# Substitutions in a nanobody against a bacterial nucleotidyltransferase

The target is a nucleotidyltransferase from Pseudomonadota: MPAKSAPARNSHLRLRIAQVAAQLMAEHGIRDYGLAKRKAARQLGVTDSHVLPGNEEIDEALRDYHAIYRPDEHAQTLRAQREQALAVLEAFGQFSPLLTGAVLAGTASDHANIEIELYADASKEFEQFLVNQGVSFKVADRNGRHGYLIYSDPADVLVTVLPLSSLHAHSRGRADGVKRMNAEQLTQFLQGQS

The starting binder is a nanobody (VHH) of 119 residues: EVQLQESGGGLVQAGGSLRLSCAASGRTPFIKSMGWFRQAPGKEREFVAEITKSLGTTYYADSVKGRFTISRDNAKNTVYLQMNSLKPEDTAVYYCAATTLLSDTPDYWGQGTQVTVSS

A model of the two together, with the target as the first chain:
């Protein structure tokens, strides 16, 4: 039996880690991709970080998991989350908001946040907007970016405030590999699914 | 704050029709859906119909399906309830309700409008 090459064996291990990470996220409510992949690698006895899957590979495994085990429940929950996201995009329209993250990707668990990027030269502009609208929030700054967590149902909303200078590149798509949709794009996407 | 003002209630004979209106004002960009509930004397308030702001998706209680139609005019921030083939059991105070983007249940209520269906 010929030995598999190192790239083929690494691809098999990467896929297996992604599947185990997806199962941990879906079944145990782990929302942190880094934690999920590290726990999955540990369970499989893998210590080499070069074999770890990317977030997109875990996203694909999550979609596969939900398609197999909970197709109707997942579809209903995801639809509700995406409709909530659309309402948020419309309410925050003056900041050119974009949906990203697990809700857009279709990998969201019941506990996933709606992830919104929006654009202003000062995060205090958005903060003042929330105060003026009577919306409670927590500051959620990280990695040098200004963030706000808004408690809401069915899903909480995590907002990242980005400089206006980045809006053009982000609106065109995947300069950094991140999928994004504005309200018009999400509306068309949701109407095409029904 | 969001304020809701109903209109269009009244007295109508069984088999007749009535059209309710509800206009929203205030912080209306935060409304994700609007709808109607009703409360007959001695009974709990019950859901009637709802329409989402973004996609216009409609939902109806089983007791009114096929007879009532909810619609919206987003330019006026107004929803309508067209009530056809009215029955005496439709007699109630009808309340407009609005659900904001932060909640799964109504956050704001109108004062109500009386609908009376005589036999």

The site centres on the target's helical stretch from Arg79 to Phe92. It is flanked by helical Thr187 and Leu190, by a patch of Phe129, Gln133 and Val135, and by a loop carrying Ser152 and Asp153. The binder reaches it with all three of its binding loops, CDR1, CDR2 and CDR3. Numbering is sequential along each chain and follows no antibody scheme.

All structures and effects on binding described here are computed, not measured.

## Pro29→Lys and Ser103→Arg

In the starting binder, Pro29 of CDR1 grazes target Ala91, and Ser103 of CDR3 grazes target Asp153. What happens when they become lysine and arginine?

The variant is predicted to bind better and becomes the running best. Lys29 rests against target Ala91 and Phe129, while Arg103 still only brushes Asp153. The lysine's long carbon chain may cover nonpolar surface, and added positive charge may suit this acidic site, but neither substitution can be credited alone.

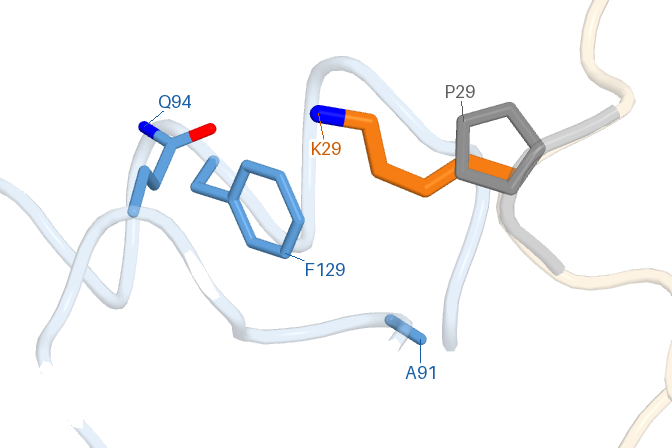
Pro29→Lys beside target Ala91, Gln94 and Phe129, with the old side chain gray, the new one orange and the target's residues blue. Dashes in these pictures mark polar contacts in a single prediction; only those that persist from model to model count as bonds in the text.

## Phe30→Gln

Phe30 in the binder's CDR1 nestles among target Ala91, Phe92, Phe129, Gln133 and Val135. How does glutamine fare there?

Predicted binding is far worse, and the running best keeps Phe30. No reliable arrangement of the complex emerges, so there are no new contacts to read. A polar amide is probably a poor substitute for a ring in this largely hydrophobic patch.

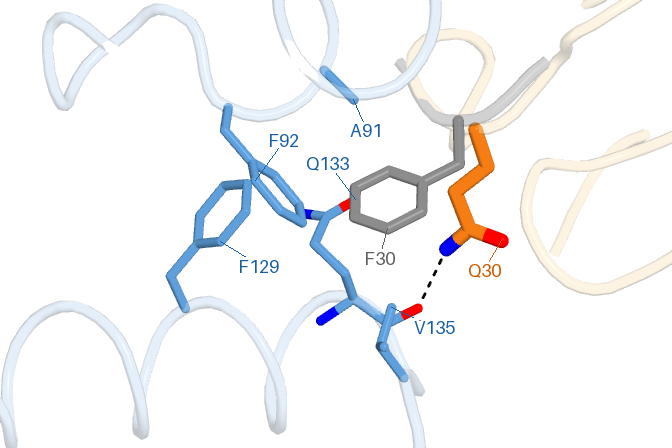
Phe30→Gln with target Ala91, Phe92, Phe129, Gln133 and Val135.

## Leu55→Tyr and Arg103→Tyr

Binder Leu55, in CDR2, lies against target Glu83, Leu86 and Leu190, while binder Arg103 hardly reaches target Asp153. What if both become tyrosine?

This design is predicted to bind far worse and is dropped. Its position on the target is uncertain. Tyrosine may be too bulky for the leucine's place, or the lost positive charge may matter; the trial cannot separate the two.

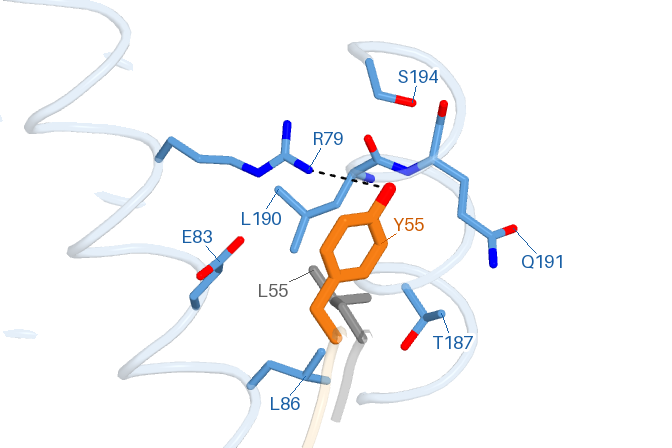
Leu55→Tyr with target residues including Glu83, Leu86, Thr187 and Leu190.

## Phe30→Tyr

Tyrosine adds just a hydroxyl to binder Phe30, whose ring meets target Ala91, Phe92, Phe129, Gln133 and Val135. What does that addition do?

The binder is predicted to bind far worse, so phenylalanine stays. As with glutamine, the complex cannot be modelled with confidence. The patch plausibly offers the hydroxyl too little room, or no hydrogen bond to repay the loss of its surrounding water.

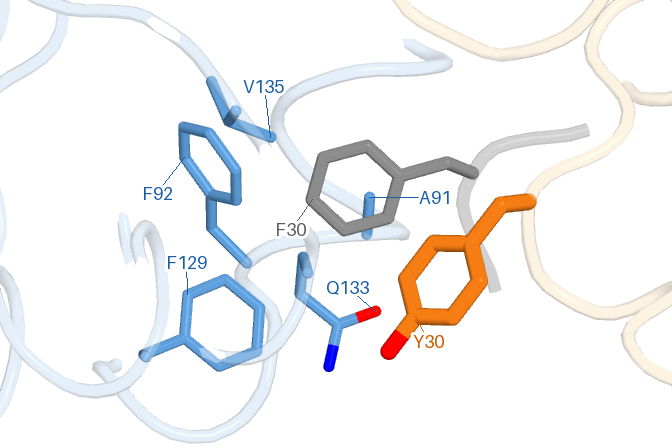
Phe30→Tyr among target Ala91, Phe92, Phe129, Gln133 and Val135.

## Arg27→Thr and Phe30→Ala

Arg27 in the binder's CDR1 hydrogen-bonds to the backbone of target Asn132 and Gln133 and leans on Gln133, next to the patch that binder Phe30 fills. What comes of shortening them to threonine and alanine?

The pair is predicted to bind worse and is not kept. Thr27 only skims target Asn132 and Gln133, Ala30 scarcely reaches Gln133, and binder Lys29 comes away from target Ala91. Both the lost hydrogen bonds and the vacated patch could contribute.

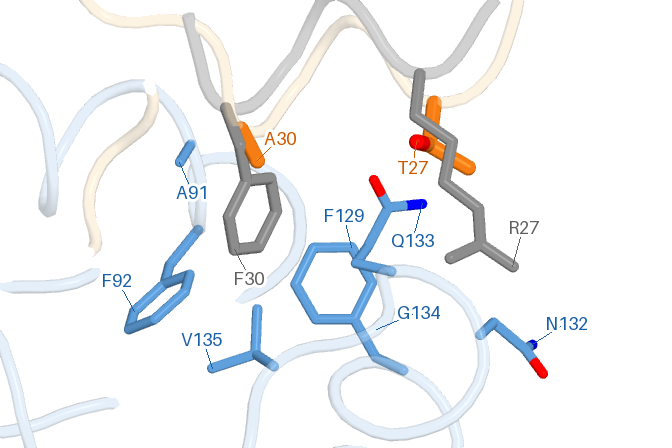
Arg27→Thr and Phe30→Ala with target residues including Ala91, Phe92, Phe129, Asn132 and Gln133.

## Ser54→Val and Leu55→His

In the binder's CDR2, Ser54 touches target Leu86 and hydrogen-bonds to Glu90, while Leu55 meets target Glu83, Leu86 and Leu190. How do valine and histidine compare?

Together they are predicted to bind far worse, leaving the running best unchanged. No trustworthy placement is found. Valine cannot make the serine's hydrogen bond, and histidine brings a polar ring to a leucine-lined surface, so either could be responsible.

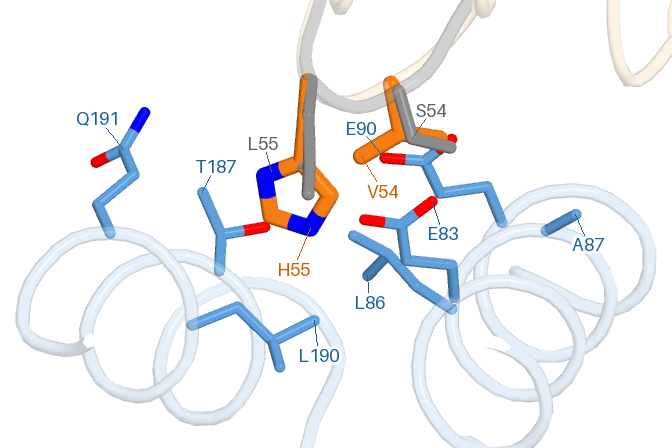
Ser54→Val and Leu55→His laid onto the earlier design's pose, near target Glu83, Leu86, Glu90 and Leu190.

## Ser54→Tyr

What if binder Ser54 alone, with its contact to target Leu86 and hydrogen bond to Glu90, gives way to tyrosine?

This variant is predicted to bind better, and Tyr54 joins the running best. The ring lies along target Leu86, Ala87 and Glu90. Binder Thr52 now touches and hydrogen-bonds to target Glu83, and binder Thr57 bonds to target Arg79, although binder Arg27 loses its bond to target Asn132. The broader side chain seems to seat CDR2 more fully on the helix.

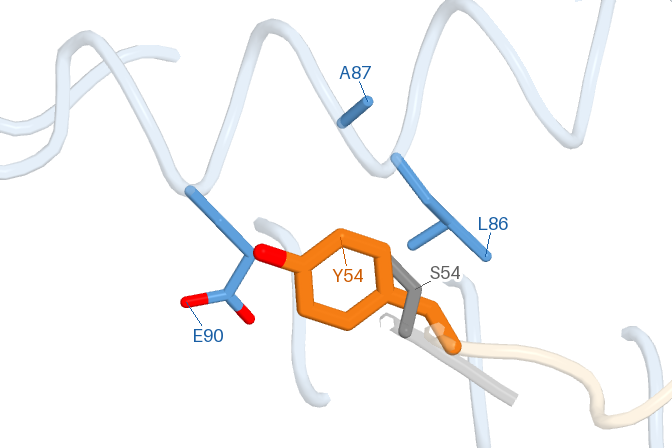
Ser54→Tyr with target Leu86, Ala87 and Glu90.

## Lys32→Arg

Lys32 in the binder's CDR1 hydrogen-bonds to the backbone of target Asp153. How does arginine, with the same charge, perform?

It is predicted to bind worse, and lysine is retained. Arg32 makes the same bond, but contacts vanish elsewhere: binder Phe30 with target Val135, binder Thr57 with target Arg79, and binder Leu101 with target Gln84. Accommodating the larger charged group may nudge all three loops.

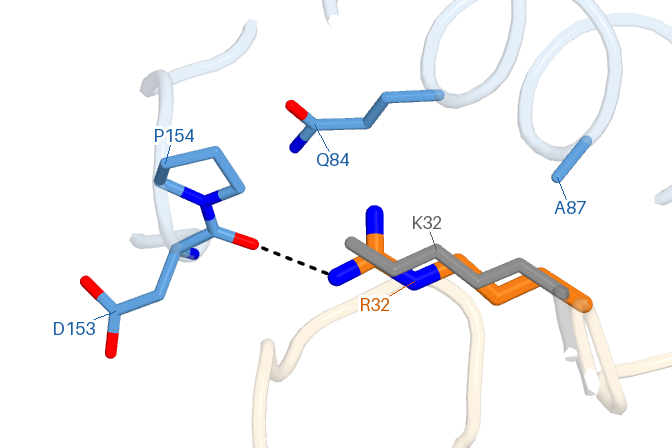
Lys32→Arg with target Gln84, Ala87, Asp153 and Pro154.

## Arg27→Met and Leu102→Met

Binder Arg27 bonds to the backbone of target Gln133. Leu102, in the binder's CDR3, sits against target Val135 and Ser152 and shares a backbone hydrogen bond with Asp153. What does methionine do at both positions?

The design is predicted to bind worse and is set aside. Met27 loses the hydrogen bond and only brushes Gln133, whereas Met102 reproduces the leucine's contacts. That points toward position 27, where the new side chain cannot donate a hydrogen bond, though this trial does not isolate it.

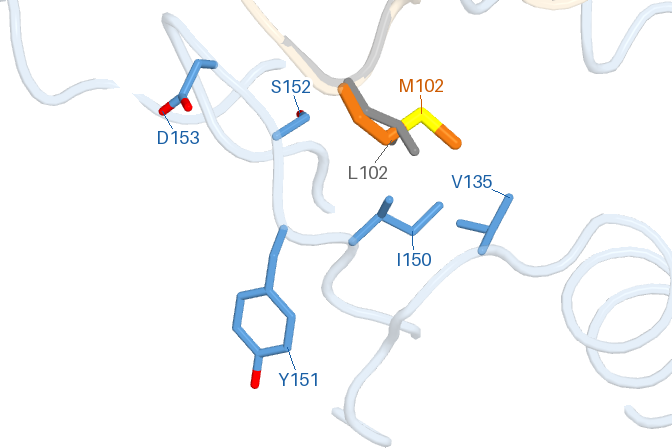
Leu102→Met with target Val135, Ile150, Tyr151, Ser152 and Asp153.

## Thr100→Ser

Thr100 in the binder's CDR3 has no lasting contact with the target. What follows from trimming it to serine?

The trimmed design is predicted to bind better and takes over as the running best. Ser100 does not settle against the target either. Binder Leu102 gains contact with target Ile150, while binder Phe30 loses target Val135. A small adjustment of the loop is possible, but the contacts do not clearly explain the gain.

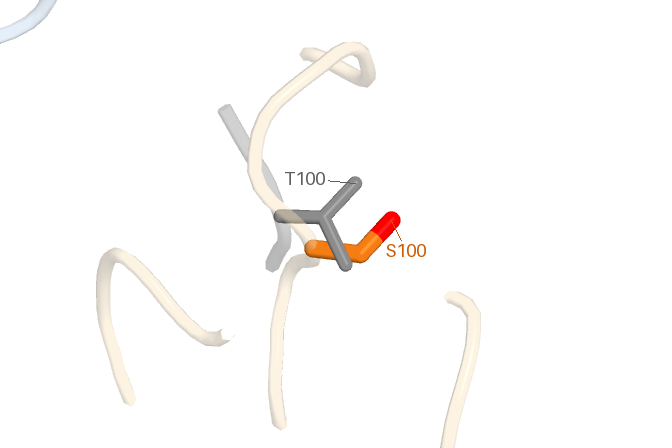
Thr100→Ser, with no target residue close enough to be drawn.

## Phe30→Pro

Binder Phe30 now rests on target Ala91, Phe129 and Gln133. How does proline's small, nonpolar ring do in its place?

Predicted binding is worse, so Phe30 remains. The binder adopts a different pose, with Pro30 against target Ala87. Proline probably cannot fill the aromatic ring's space, and its constrained backbone may also reshape CDR1.

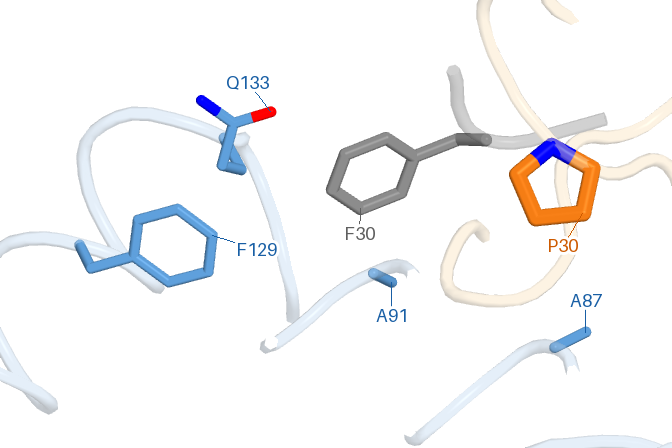
Phe30→Pro with target Ala87, Ala91, Phe129 and Gln133.

## Tyr54→Arg and Leu101→Phe

Binder Tyr54 covers target Leu86, Ala87 and Glu90. Leu101, in the binder's CDR3, touches target Ala87 and Val88 and bonds through its backbone to Gln84. What happens when they become arginine and phenylalanine?

The result is predicted to bind better, and both substitutions are carried forward. Phe101 keeps the leucine's contacts and extends to target Ala91 and Phe92. Arg54 stays on target Leu86 and hydrogen-bonds to Thr187. Binder Lys53 gains a salt bridge with target Glu90, and binder Lys32 settles on target Gln84 and Ala87, while binder Leu102 leaves target Ile150. Fuller coverage of the helix's nonpolar face is a likely reason, though either substitution could contribute.

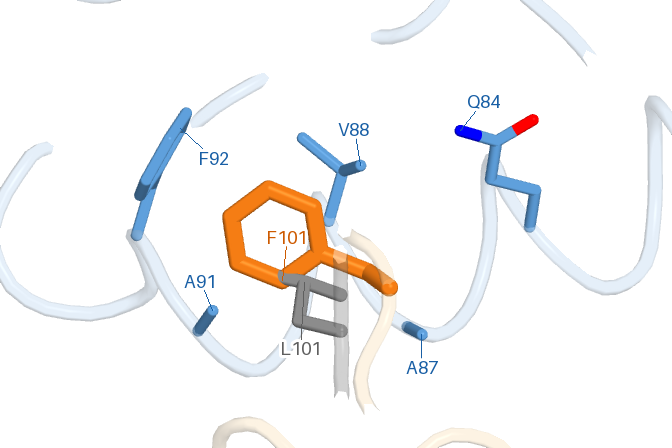
Leu101→Phe with target Gln84, Ala87, Val88, Ala91 and Phe92.

## Phe101→Leu

Binder Phe101 spans target Ala87, Val88, Ala91 and Phe92, its backbone bonded to Gln84. What if it returns to leucine while binder Arg54 stays?

The reversion is predicted to bind far worse and is rejected. No dependable pose remains, suggesting that the ring's extra reach anchors this design. Leucine serves in the earlier binders with Ser54 or Tyr54, so the need for phenylalanine appears to depend on what occupies position 54.

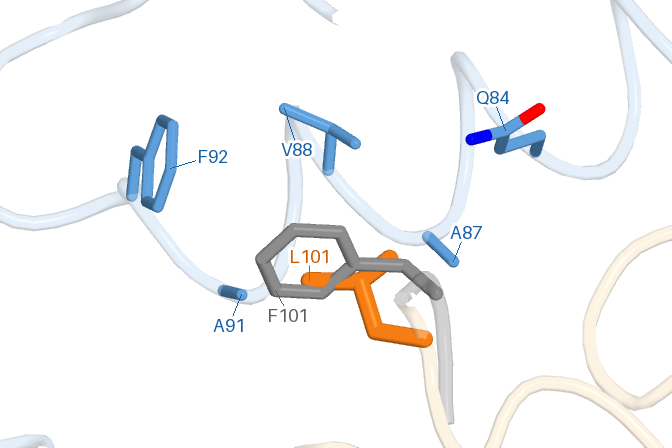
Phe101→Leu with target Gln84, Ala87, Val88, Ala91 and Phe92.

## Leu102→Met

Binder Leu102 touches target Ser152 and pairs backbone to backbone with Asp153. What does methionine do here on its own?

Predicted binding is about the same, and the running best keeps leucine. Met102 preserves both interactions and adds contact with target Val135. The backbone bond, available to either residue, may matter more than the side chain's exact shape. This also supports the suspicion that Arg27→Met causes the earlier pair's decline, although the surrounding design has changed.

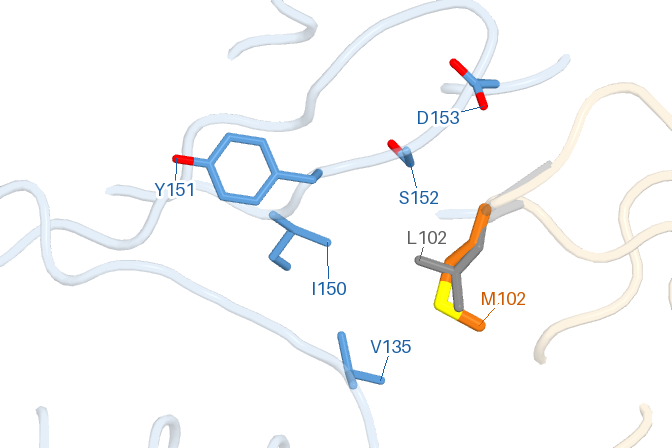
Leu102→Met beside target Val135, Ile150, Tyr151, Ser152 and Asp153.

## Thr99→Ile and Phe101→Leu

In the binder's CDR3, Thr99 makes no persistent target contact, while Phe101 bonds to target Gln84 and covers Ala87, Val88, Ala91 and Phe92. How does isoleucine at 99 combine with leucine at 101?

The combination is predicted to bind far worse and is discarded. It cannot be placed reliably on the target. Since Phe101→Leu alone does similar harm, Ile99 evidently fails to compensate, and its own effect is unknown.

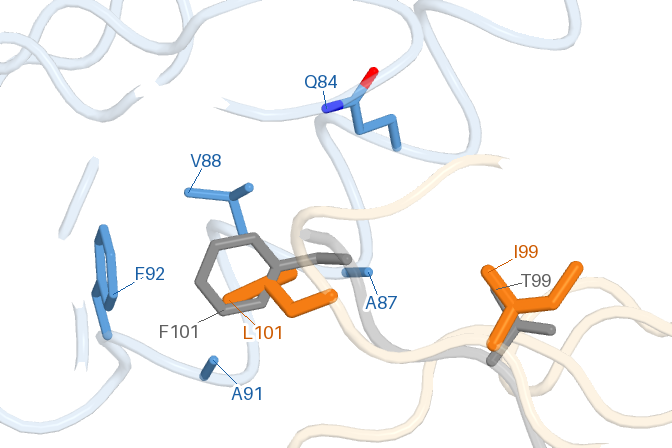
Thr99→Ile and Phe101→Leu with target Gln84, Ala87, Val88, Ala91 and Phe92.

## Lys32→Arg and Arg54→Tyr

Binder Lys32 now lies against target Glu83, Gln84 and Ala87, and binder Arg54 touches target Leu86 and bonds to Thr187. What results from arginine at 32 and tyrosine at 54?

The variant is predicted to bind about as well as the running best, which stays in place. Arg32 keeps the lysine's contacts, and Tyr54 lies along target Glu83, Leu86, Ala87 and Glu90. The binder's backbone at 53 to 55 gains hydrogen bonds to target Glu83, and at 55 to Arg79. In exchange, binder Lys53 loses its salt bridge, and target Gln133 loses its backbone bond with binder Arg27 and its contact with binder Phe30. These gains and losses plausibly cancel.

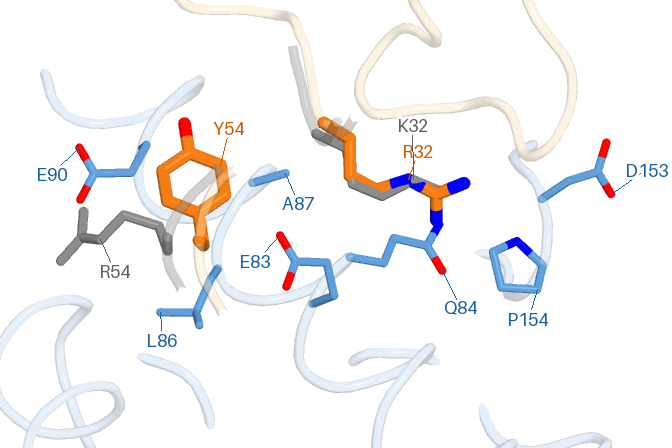
Lys32→Arg and Arg54→Tyr with target residues including Glu83, Gln84, Leu86, Ala87 and Glu90.

## The overall best: Pro29→Lys, Ser54→Arg, Thr100→Ser, Leu101→Phe and Ser103→Arg

The best design is predicted to bind far better than the start, with a confidently modelled interface. Its sequence is: EVQLQESGGGLVQAGGSLRLSCAASGRTKFIKSMGWFRQAPGKEREFVAEITKRLGTTYYADSVKGRFTISRDNAKNTVYLQMNSLKPEDTAVYYCAATSFLRDTPDYWGQGTQVTVSS

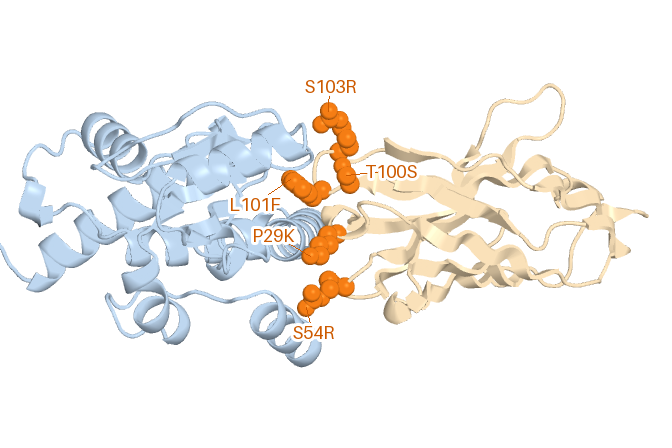
The whole final complex, with the target pale blue, the binder pale orange and the side chains that differ from the start as orange spheres.

## What does this target want from a binder?

The predictions favor two phenylalanines at the core: binder Phe30 on target Ala91, Phe129 and Gln133, and binder Phe101 on target Ala87, Val88, Ala91 and Phe92. In CDR2 they favor a large side chain at 54, either tyrosine or, together with Phe101, arginine. Beside it, binder Leu55 covers target Leu86 and Leu190, though it is never varied alone.

Polar contacts surround this core in the favored design. Binder Arg27 bonds to target Gln133, binder Thr52 and Thr57 to target Glu83, and binder Lys53 to target Glu90. Binder position 102 pairs with the backbone of target Asp153 and accepts leucine or methionine. The predictions also favor serine at 100, and Lys29 with Arg103 as a pair.

They argue against polar or small residues at binder position 30, even tyrosine, and against Leu101 alongside Arg54. Replacing Arg27 or putting a polar ring at 55 looks risky, on evidence from paired substitutions only. Even Lys32→Arg is unfavorable when tried alone, so a conservative substitution needs judging across the whole interface.